# Minibinder mutations against a DUF2384 domain-containing protein

The target is a DUF2384 domain-containing protein from Roseomonas genomospecies 6.

Target sequence: MNDLVARARWWAEVQAAEDPNGRRAEDTLYAALAKEIERLRADLDALEAKRRAADEAGKTPFEINHIRWQKRKDELLREVATLPGHLVAAWLRDGKVFGVIAEDGETRVPAFQITKGKPHPLIGQLLQILRPRRSDWEIFSWFARPDTWTCRGRRPLELLDEDPAAVLDAARHHVEERWD

Starting binder sequence: MKKYTKIKALIKYDPNTGKYDIRVKIYDEDGKSIQLDFDDVGPTKREALRFVLRFVREMEERFGVEVEVELFDLDDDDDDVRKIYDDIKNKDN

Co-folded model of the target and the binder:
């Protein structure tokens, strides 16, 4: 996803360099827009941190883990498209895709696993690496989380076609993370 | 009732958020483990280690035993994390 602030600033600089008199107001407008977006993002971040602190006040680490995990599950289902599990039951049984059990008891299958009407061939390999150490909800979360060290700040789900070797390496690193 | 004997805690800085994440492995007496992940626990190493201390104290209180704690830092020397952790522990008493 592109950074709108960086794009607005780039356009402000381009326009100022080409027509300083006629584009001074437009350049000022783009720079002001970028600054306002940054301010709004900072305000939203502060509000979210304040809400998180309130939700977690007086809670034990186990309770905080539960609260954050419930919020993460809701976020994943909201932001990543899924299919009803019954539509792909054979692939679920055969380990060609994974699904998560939602609060309503229904299996939801993240749609990124399916490409051109069939399971992406890498998914089975990734599940063999990940499932011994991770639940299907943790696997879903891992696919959707940017990883600076192994995926260049991209989410593994974004790289399945673009850089499958990086995704495999990231999965191995995720479960074999060395702590010594 | 299970008894837990050891905790391994890893702290790691996430440059995407500017915050520390924590990974915790909890071992039972049979050597089996579970892992808990806590993202975004604070902007400093000290705050992350304070969170680990709270976790360890909760485990000791809940299960009535002292657990062995090993600390790891992906970005720095493990000896530094132990020193900071022990300092926090001593000042809280």
């Amino acid at each position: 996803m592109n950074d709108l602030v960086a794009r607005a600033r780039w356009w402000a600089e381009v326009q100022a360099a080409e027509d300083p008199n006629g584009r001074r107001a437009e350049d000022t407008l783009y720079a002001a827009l970028a600054k306002e977006i940054e301010r709004l993002r900072a305000d939203l971040d502060a509000l979210e941190a304040k809400r998180r602190a309130a939700d977690e006040a007086g809670k034990t680490p186990f309770e905080i883990n539960h609260i954050r995990w419930q919020k993460r599950k809701d976020e994943l289902l909201r932001e990543v498209a899924t299919l009803p599990g019954h539509l792909v039951a054979a692939w679920l049984r055969d380990g060609k895709v994974f699904g998560v059990i939602a609060e309503d008891g229904e299996t939801r299958v993240p749609a990124f696993q399916i490409t051109k009407g069939k399971p992406h061939p890498l998914i089975g390999q990734l599940l063999q690496i990940l499932r011994p150490r991770r639940s299907d909800w943790e696997i879903f979360s891992w696919f959707a989380r940017p990883d600076t060290w192994t995926c260049r700040g991209r989410r593994p789900l974004e790289l399945l076609d673009e850089d499958p070797a990086a995704v495999l390496d990231a999965a191995r690193h995720h479960v074999e993370e060395r702590w010594d | 009732m299970k008894k837990y004997t050891k905790i391994k805690a890893l702290i790691k800085y996430d440059p995407n958020t500017g915050k520390y994440d924590i990974r915790v492995k909890i071992y039972d007496e049979d050597g089996k483990s579970i892992q808990l992940d806590f993202d975004d626990v604070g902007p400093t190493k000290r705050e992350a280690l304070r969170f680990v201390l709270r976790f360890v104290r909760e485990m000791e209180e809940r299960f009535g035993v002292e657990v062995e704690v090993e600390l790891f830092d992906l970005d720095d020397d493990d000896d530094d994390v132990r020193k900071i952790y022990d300092d926090i522990k001593n000042k809280d008493n």

All structures and binding outcomes described here come from computational prediction rather than measurement.

## The third strand and first helix

The first candidate carries Q35→M + L36→F in the binder's third strand. Q35 only grazes the target's R134, E138 and W179, while L36 rests on target F62. This candidate is expected to be a stronger binder than the starting design, and it becomes the reference. M35 lies against target R134 and F36 against target N65. Binder D39 also gains salt bridges to target R52 and R68, although binder P15 leaves target T148. Added nonpolar surface may fill the interface better, but neither mutation can be credited alone.

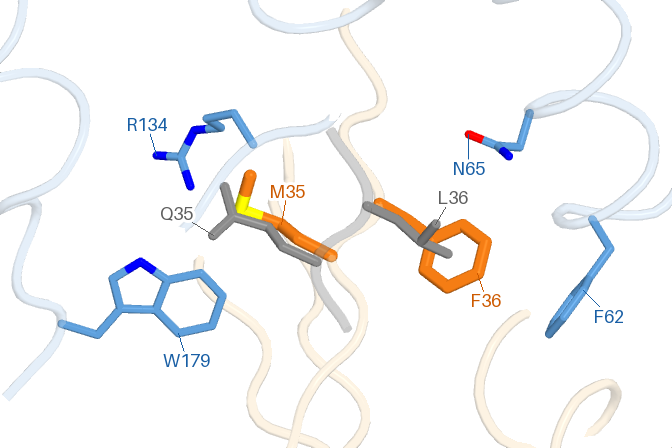
L36→F and Q35→M are shown with target F62, N65, R134 and W179, with old side chains in gray, new ones in orange and target residues in blue. Each close-up shows one of several predicted models, with close polar atoms joined by dashes; some don't hold up in repeat predictions, and the text doesn't count them.

Next comes F55→M + K89→Y. F55, in the binder's first helix, sits against target P61 and F62, whereas K89, in the second helix, has no lasting contact with the target. The result is expected to be a much weaker binder, and both mutations are dropped. The complex cannot be placed reliably, so there are no contacts to show which change is responsible.

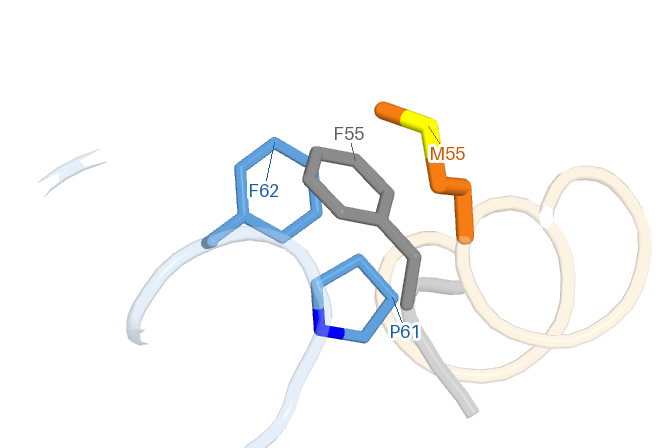
F55→M is shown beside target P61 and F62.

F38→Q replaces a third-strand ring that contacts target P61, I64 and N65. A stronger binder is expected, and this candidate becomes the reference. Q38 hydrogen-bonds to target N65 and leans on R68. Nearby, binder D37 gains a backbone hydrogen bond to N65, and the salt bridge to target R52 passes from binder D39 to D40. The amide probably suits the polar side of this site, making up for the lost nonpolar contact.

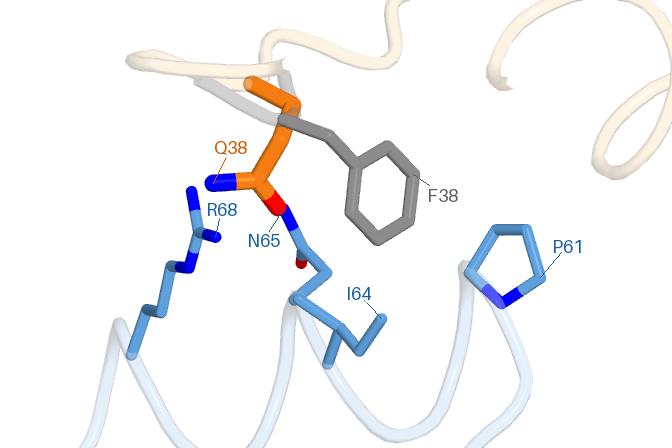
F38→Q is shown among target P61, I64, N65 and R68.

## Contacts around target R145 and the P146 loop

N16→L + M59→L alters two separate regions of the binder. N16, in a loop, makes only glancing contact with target P146, T148 and G153, and M59, in the first helix, touches target F62. The pair is expected to give a stronger binder and is carried into the reference. L16 settles against target P146 and D147, while L59 keeps the F62 contact. Leucine plausibly covers the proline better than asparagine does, though a better fit at position 59 could also contribute.

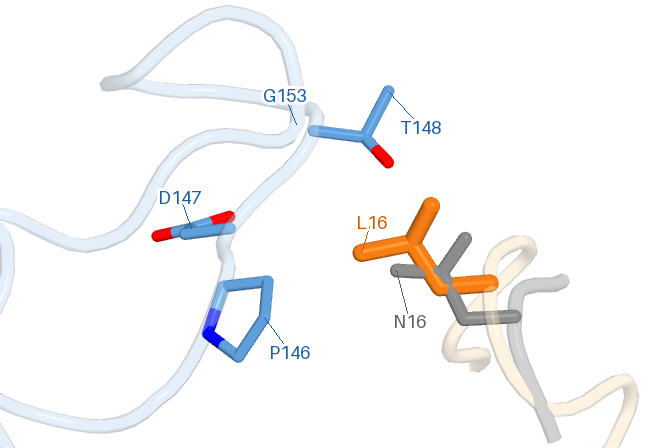
N16→L is shown with target P146, D147, T148 and G153.

In K8→L + D39→Y, two charged binder residues are replaced. K8, in the first strand, lies against target W179, hydrogen-bonds to its backbone and forms a salt bridge with target D180. D39, in the third strand, has a salt bridge with target R145 and a backbone hydrogen bond to R68. This candidate is expected to be a weaker binder and is set aside. L8 retains only the contact with W179, while Y39 keeps the backbone bond and rests on R145 without a complementary charge. Losing either salt bridge could account for the decline.

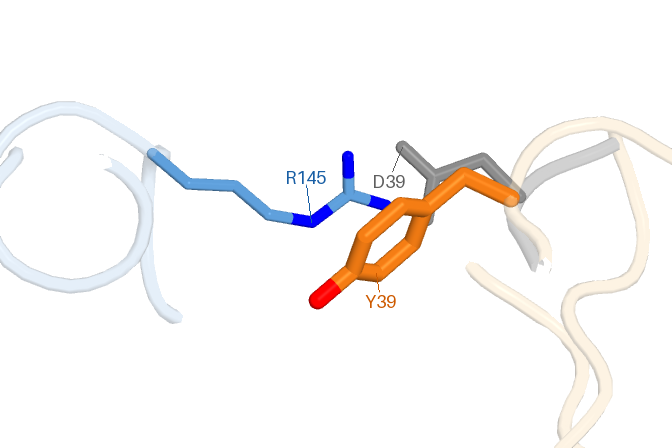
D39→Y is shown next to target R145.

D39→E + D78→S lengthens the acid that pairs with target R145 and removes a second-helix acid that only brushes target R178. Predicted binding is essentially unchanged, so the reference stands. E39 preserves the R145 salt bridge and the backbone bond to R68, and it also lies along R145. S78 makes no persistent contact. Position 39 appears to accommodate either acid.

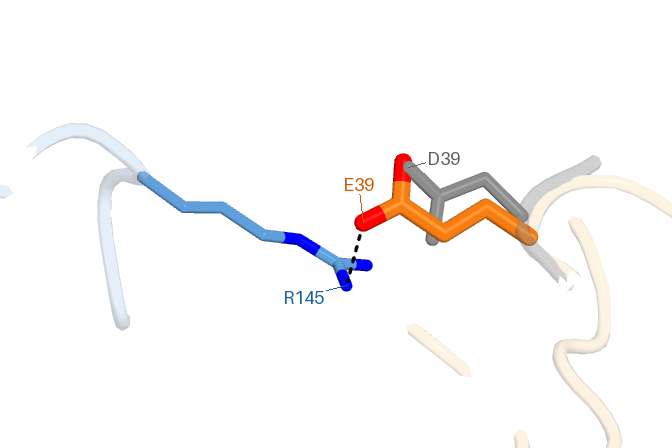
D39→E is shown with target R145.

## The P61–F62 patch and the W179 region of the target

F55→M now appears alone, replacing the binder ring that meets target P61 and F62. It is expected to give an equally strong binder and is not adopted. M55 touches the same residues, suggesting that a flexible hydrophobic chain can stand in for the ring. Elsewhere, gains such as a salt bridge from binder D37 to target R134 accompany losses such as the contact of binder F51 with target I64. The earlier decline with F55→M + K89→Y may therefore reflect K89→Y or the combination, although the reference has changed since then.

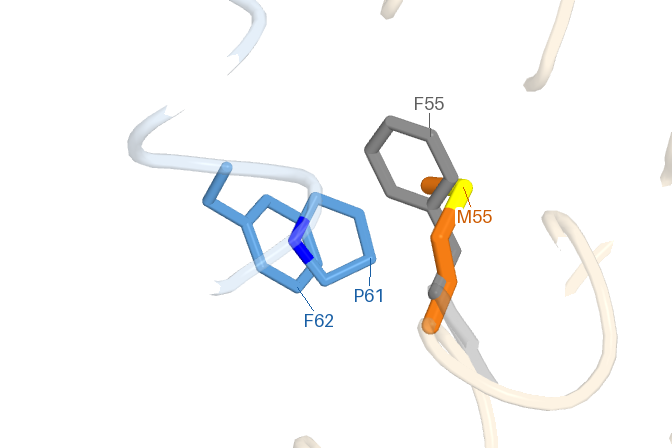
F55→M is shown against target P61 and F62.

R23→P changes a residue in the binder's second strand that lies against target W179 and near the like charge of target R134. The candidate is expected to be a far weaker binder and is discarded. P23 still touches W179, and binder M35 now does too, but binder F36, Q38 and F51 lose contacts with target N65, R68 and I64, respectively. Proline lacks a backbone amide hydrogen and may distort the sheet, and the long arginine side chain may itself be useful. Removing the nearby like charge evidently does not compensate.

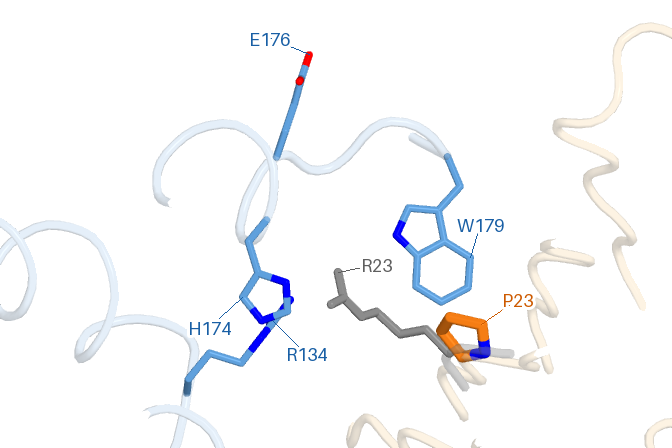
R23→P is shown with target R134, H174, E176 and W179.

E58→R + F72→A affects both target regions. Binder E58, in the first helix, contacts target T60, P61 and F62, and binder F72, in the fourth strand, contacts target W179. A much weaker binder is expected, and the reference is retained. No dependable arrangement of the complex emerges. Reversing the charge at position 58 or removing the ring beside W179 could each be disruptive, but their effects cannot be separated.

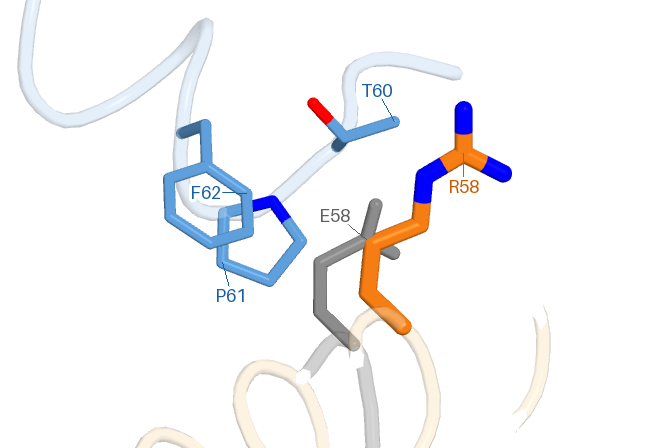
E58→R is shown beside target T60, P61 and F62.

## The binder's loops and neighboring contacts

D14→S + D40→E changes two binder aspartates. D14, in the first strand, forms a salt bridge with target R145. D40, in a loop, forms one with target R52 and has a backbone hydrogen bond to R68. This candidate is expected to be a considerably weaker binder and is not kept. S14 has no stable target contact, E40 scarcely reaches R52, and binder D21 also loses its salt bridge to R145. Although E40 keeps the negative charge, its extra length may spoil the geometry of the loop's contacts. The share of each mutation remains uncertain.

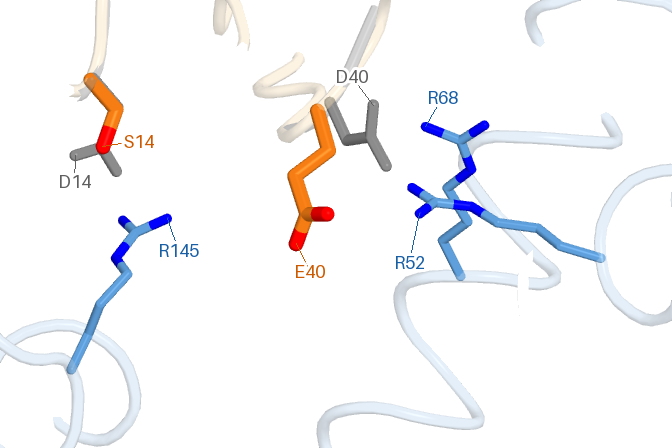
D40→E and D14→S are shown with target R52, R68 and R145.

The next candidate combines L16→I + F51→Y + D73→E. Binder L16 touches target P146 and D147, F51 in the first helix touches target P61 and I64, and D73 in the fourth strand has a backbone hydrogen bond to target R178. It is expected to be neither a stronger nor a weaker binder, leaving the reference in place. I16 contacts target P146, T148 and G153, Y51 keeps P61 but loses I64, and E73 makes no regular contact. These changes may each be mild, or they may offset one another.

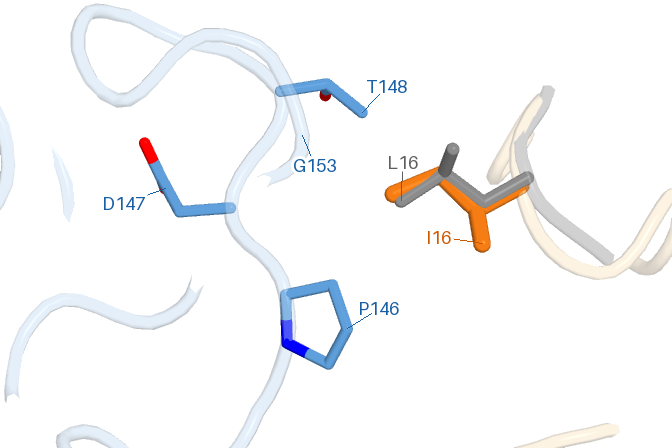
L16→I is shown with target P146, D147, T148 and G153.

L16→K + Q38→I + F55→M returns to three binder positions. L16 rests on target P146 and D147, Q38 hydrogen-bonds to target N65 and contacts R68, and F55 meets target P61 and F62. Together the mutations are expected to make a much weaker binder, and none is carried forward. K16 is only marginally in contact with P146 and G153, I38 touches N65 without a hydrogen bond, and M55 keeps the contacts of F55. Binder D14 and D37 also lose their bonds to target R145 and N65, respectively. Because F55→M alone has little effect, the likelier causes are the charge at position 16, the β-branched side chain at 38, or both.

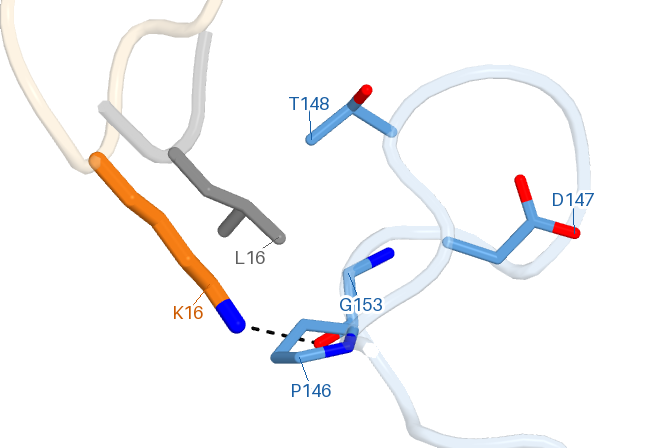
L16→K is shown with target P146, D147, T148 and G153.

## The second strand and surrounding interface

R23→W + K25→W places two large rings in the binder's second strand. R23 and K25 both contact target W179, with R23 near target R134 and K25 forming salt bridges to target E177 and D180. A far weaker binder is expected, so the reference is unchanged. W25 still meets W179, but W23 only skims target H174. The binder shifts on the target, separating binder F36 from target N65 and binder E58 from target T60 and P61. The paired tryptophans may be too bulky for the original arrangement.

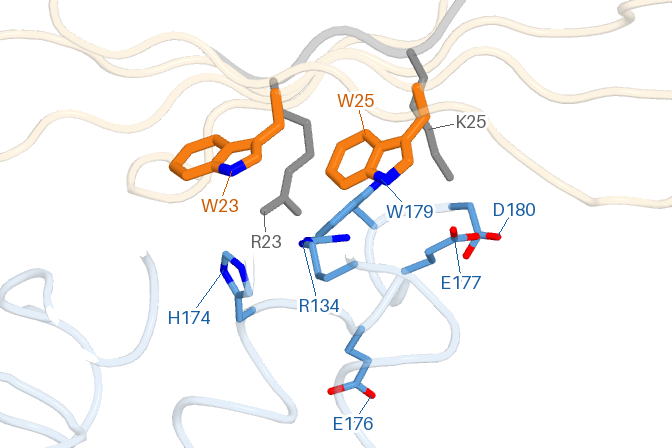
K25→W and R23→W are shown with target R134, H174, E176, E177, W179 and D180.

R23→Q + R54→F removes two binder arginines. R23 lies against target W179, while R54, in the first helix, hydrogen-bonds to the backbone of target K59 and touches P61. This candidate is expected to be a weaker binder and is passed over. Q23 maintains contact with W179. F54 spreads across target T60, P61 and I64 but cannot supply the hydrogen bond, and binder F51 loses its contact with I64. Either mutation may be responsible, although every candidate replacing R23 fares worse, which suggests a role for that arginine.

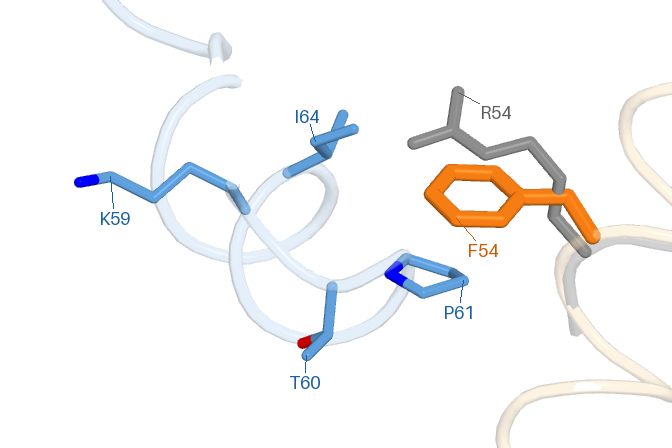
R54→F is shown with target K59, T60, P61 and I64.

D14→N + K25→V + Q38→F replaces two charged binder residues and restores the starting ring at position 38. D14 has a salt bridge to target R145. K25 has salt bridges to target E177 and D180 and touches W179, while Q38 hydrogen-bonds to target N65 and contacts R68. The combination is expected to be a stronger binder and becomes the reference.

N14 only grazes target T148, V25 fits against target E177 and W179, and F38 contacts target I64 and N65. Binder R23 gains hydrogen bonds to target H174 and the backbone of H173, and binder K8 trades its W179 contact for a bond to the E177 backbone. Binder D37 loses its backbone bond to N65 but also escapes the like charge of target E138. Compact, strand-favoring valine may let this region seat more closely, though no mutation is isolated. Since F38→Q alone helps earlier, the return of phenylalanine need not be a gain in itself. The D14 salt bridge appears dispensable here, which points tentatively to D40→E in the earlier loss.

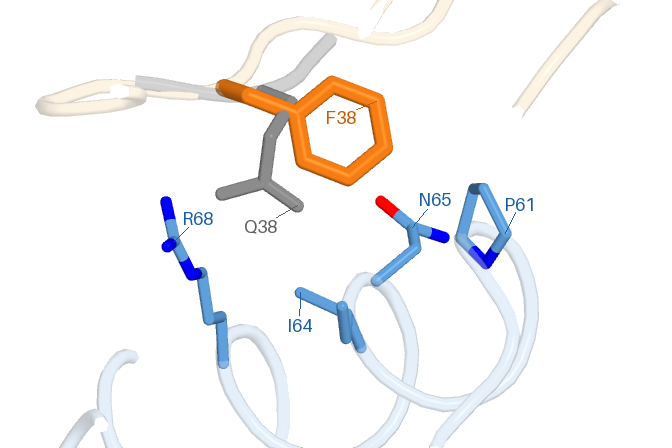
Q38→F is shown among target P61, I64, N65 and R68.

L74→T changes a binder loop residue that is only just in contact with target W149. The candidate is expected to be a comparable binder, and the mutation is not retained. T74 sits more closely against W149, but that added contact brings no clear predicted benefit.

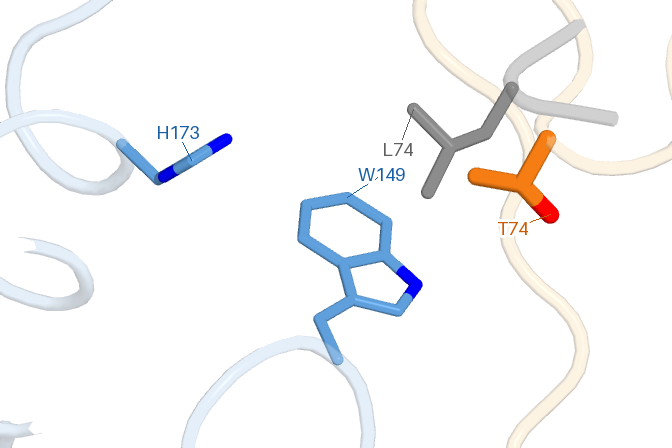
L74→T is shown with target W149 and H173.

## The resulting design

The best design is the reference produced by D14→N + K25→V + Q38→F. It differs from the start by D14→N + N16→L + K25→V + Q35→M + L36→F + M59→L. Its interface is predicted with confidence, and it is expected to be a much stronger binder than the starting design.

Resulting binder sequence: MKKYTKIKALIKYNPLTGKYDIRVVIYDEDGKSIMFDFDDVGPTKREALRFVLRFVRELEERFGVEVEVELFDLDDDDDDVRKIYDDIKNKDN

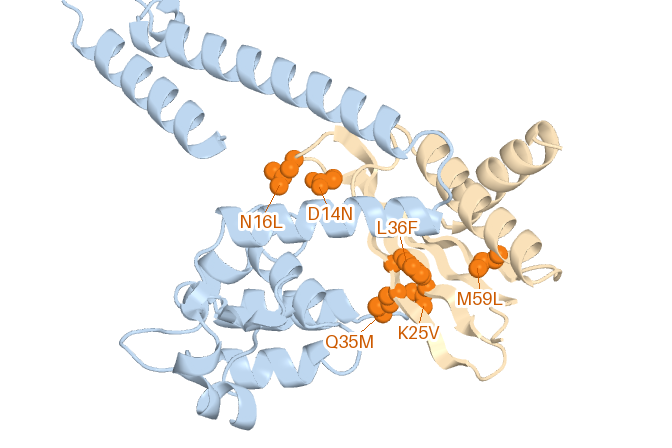
The whole complex is shown with the target in pale blue, the binder in pale orange and side chains that differ from the start as orange spheres.

## What the predictions favor

The predictions favor hydrophobic coverage of two target regions. Binder F36, F38, F51, F55 and L59 cover the area around target P61, F62, I64 and N65, with methionine tolerated at 55 and glutamine also suitable at 38. Binder L10, V25 and F72 surround target W179, with M35 alongside at target R134 and E177. At binder position 16, leucine or isoleucine suits the target's P146–T148 loop.

Favored polar contacts include an acid at binder position 39 for target R145 and aspartate at 40 for target R52. Binder R23 bonds to target H173, H174 and E176, while binder K8 and R54 reach the target backbone at E177 and K59.

The clearest change to avoid is proline at binder position 23. Paired tryptophans at 23 and 25 are also disfavored. Evidence from combined mutations further argues for caution with leucine at 8, lysine at 16, glutamine at 23, isoleucine at 38, tyrosine at 39 or 89, glutamate at 40, phenylalanine at 54, arginine at 58 and alanine at 72.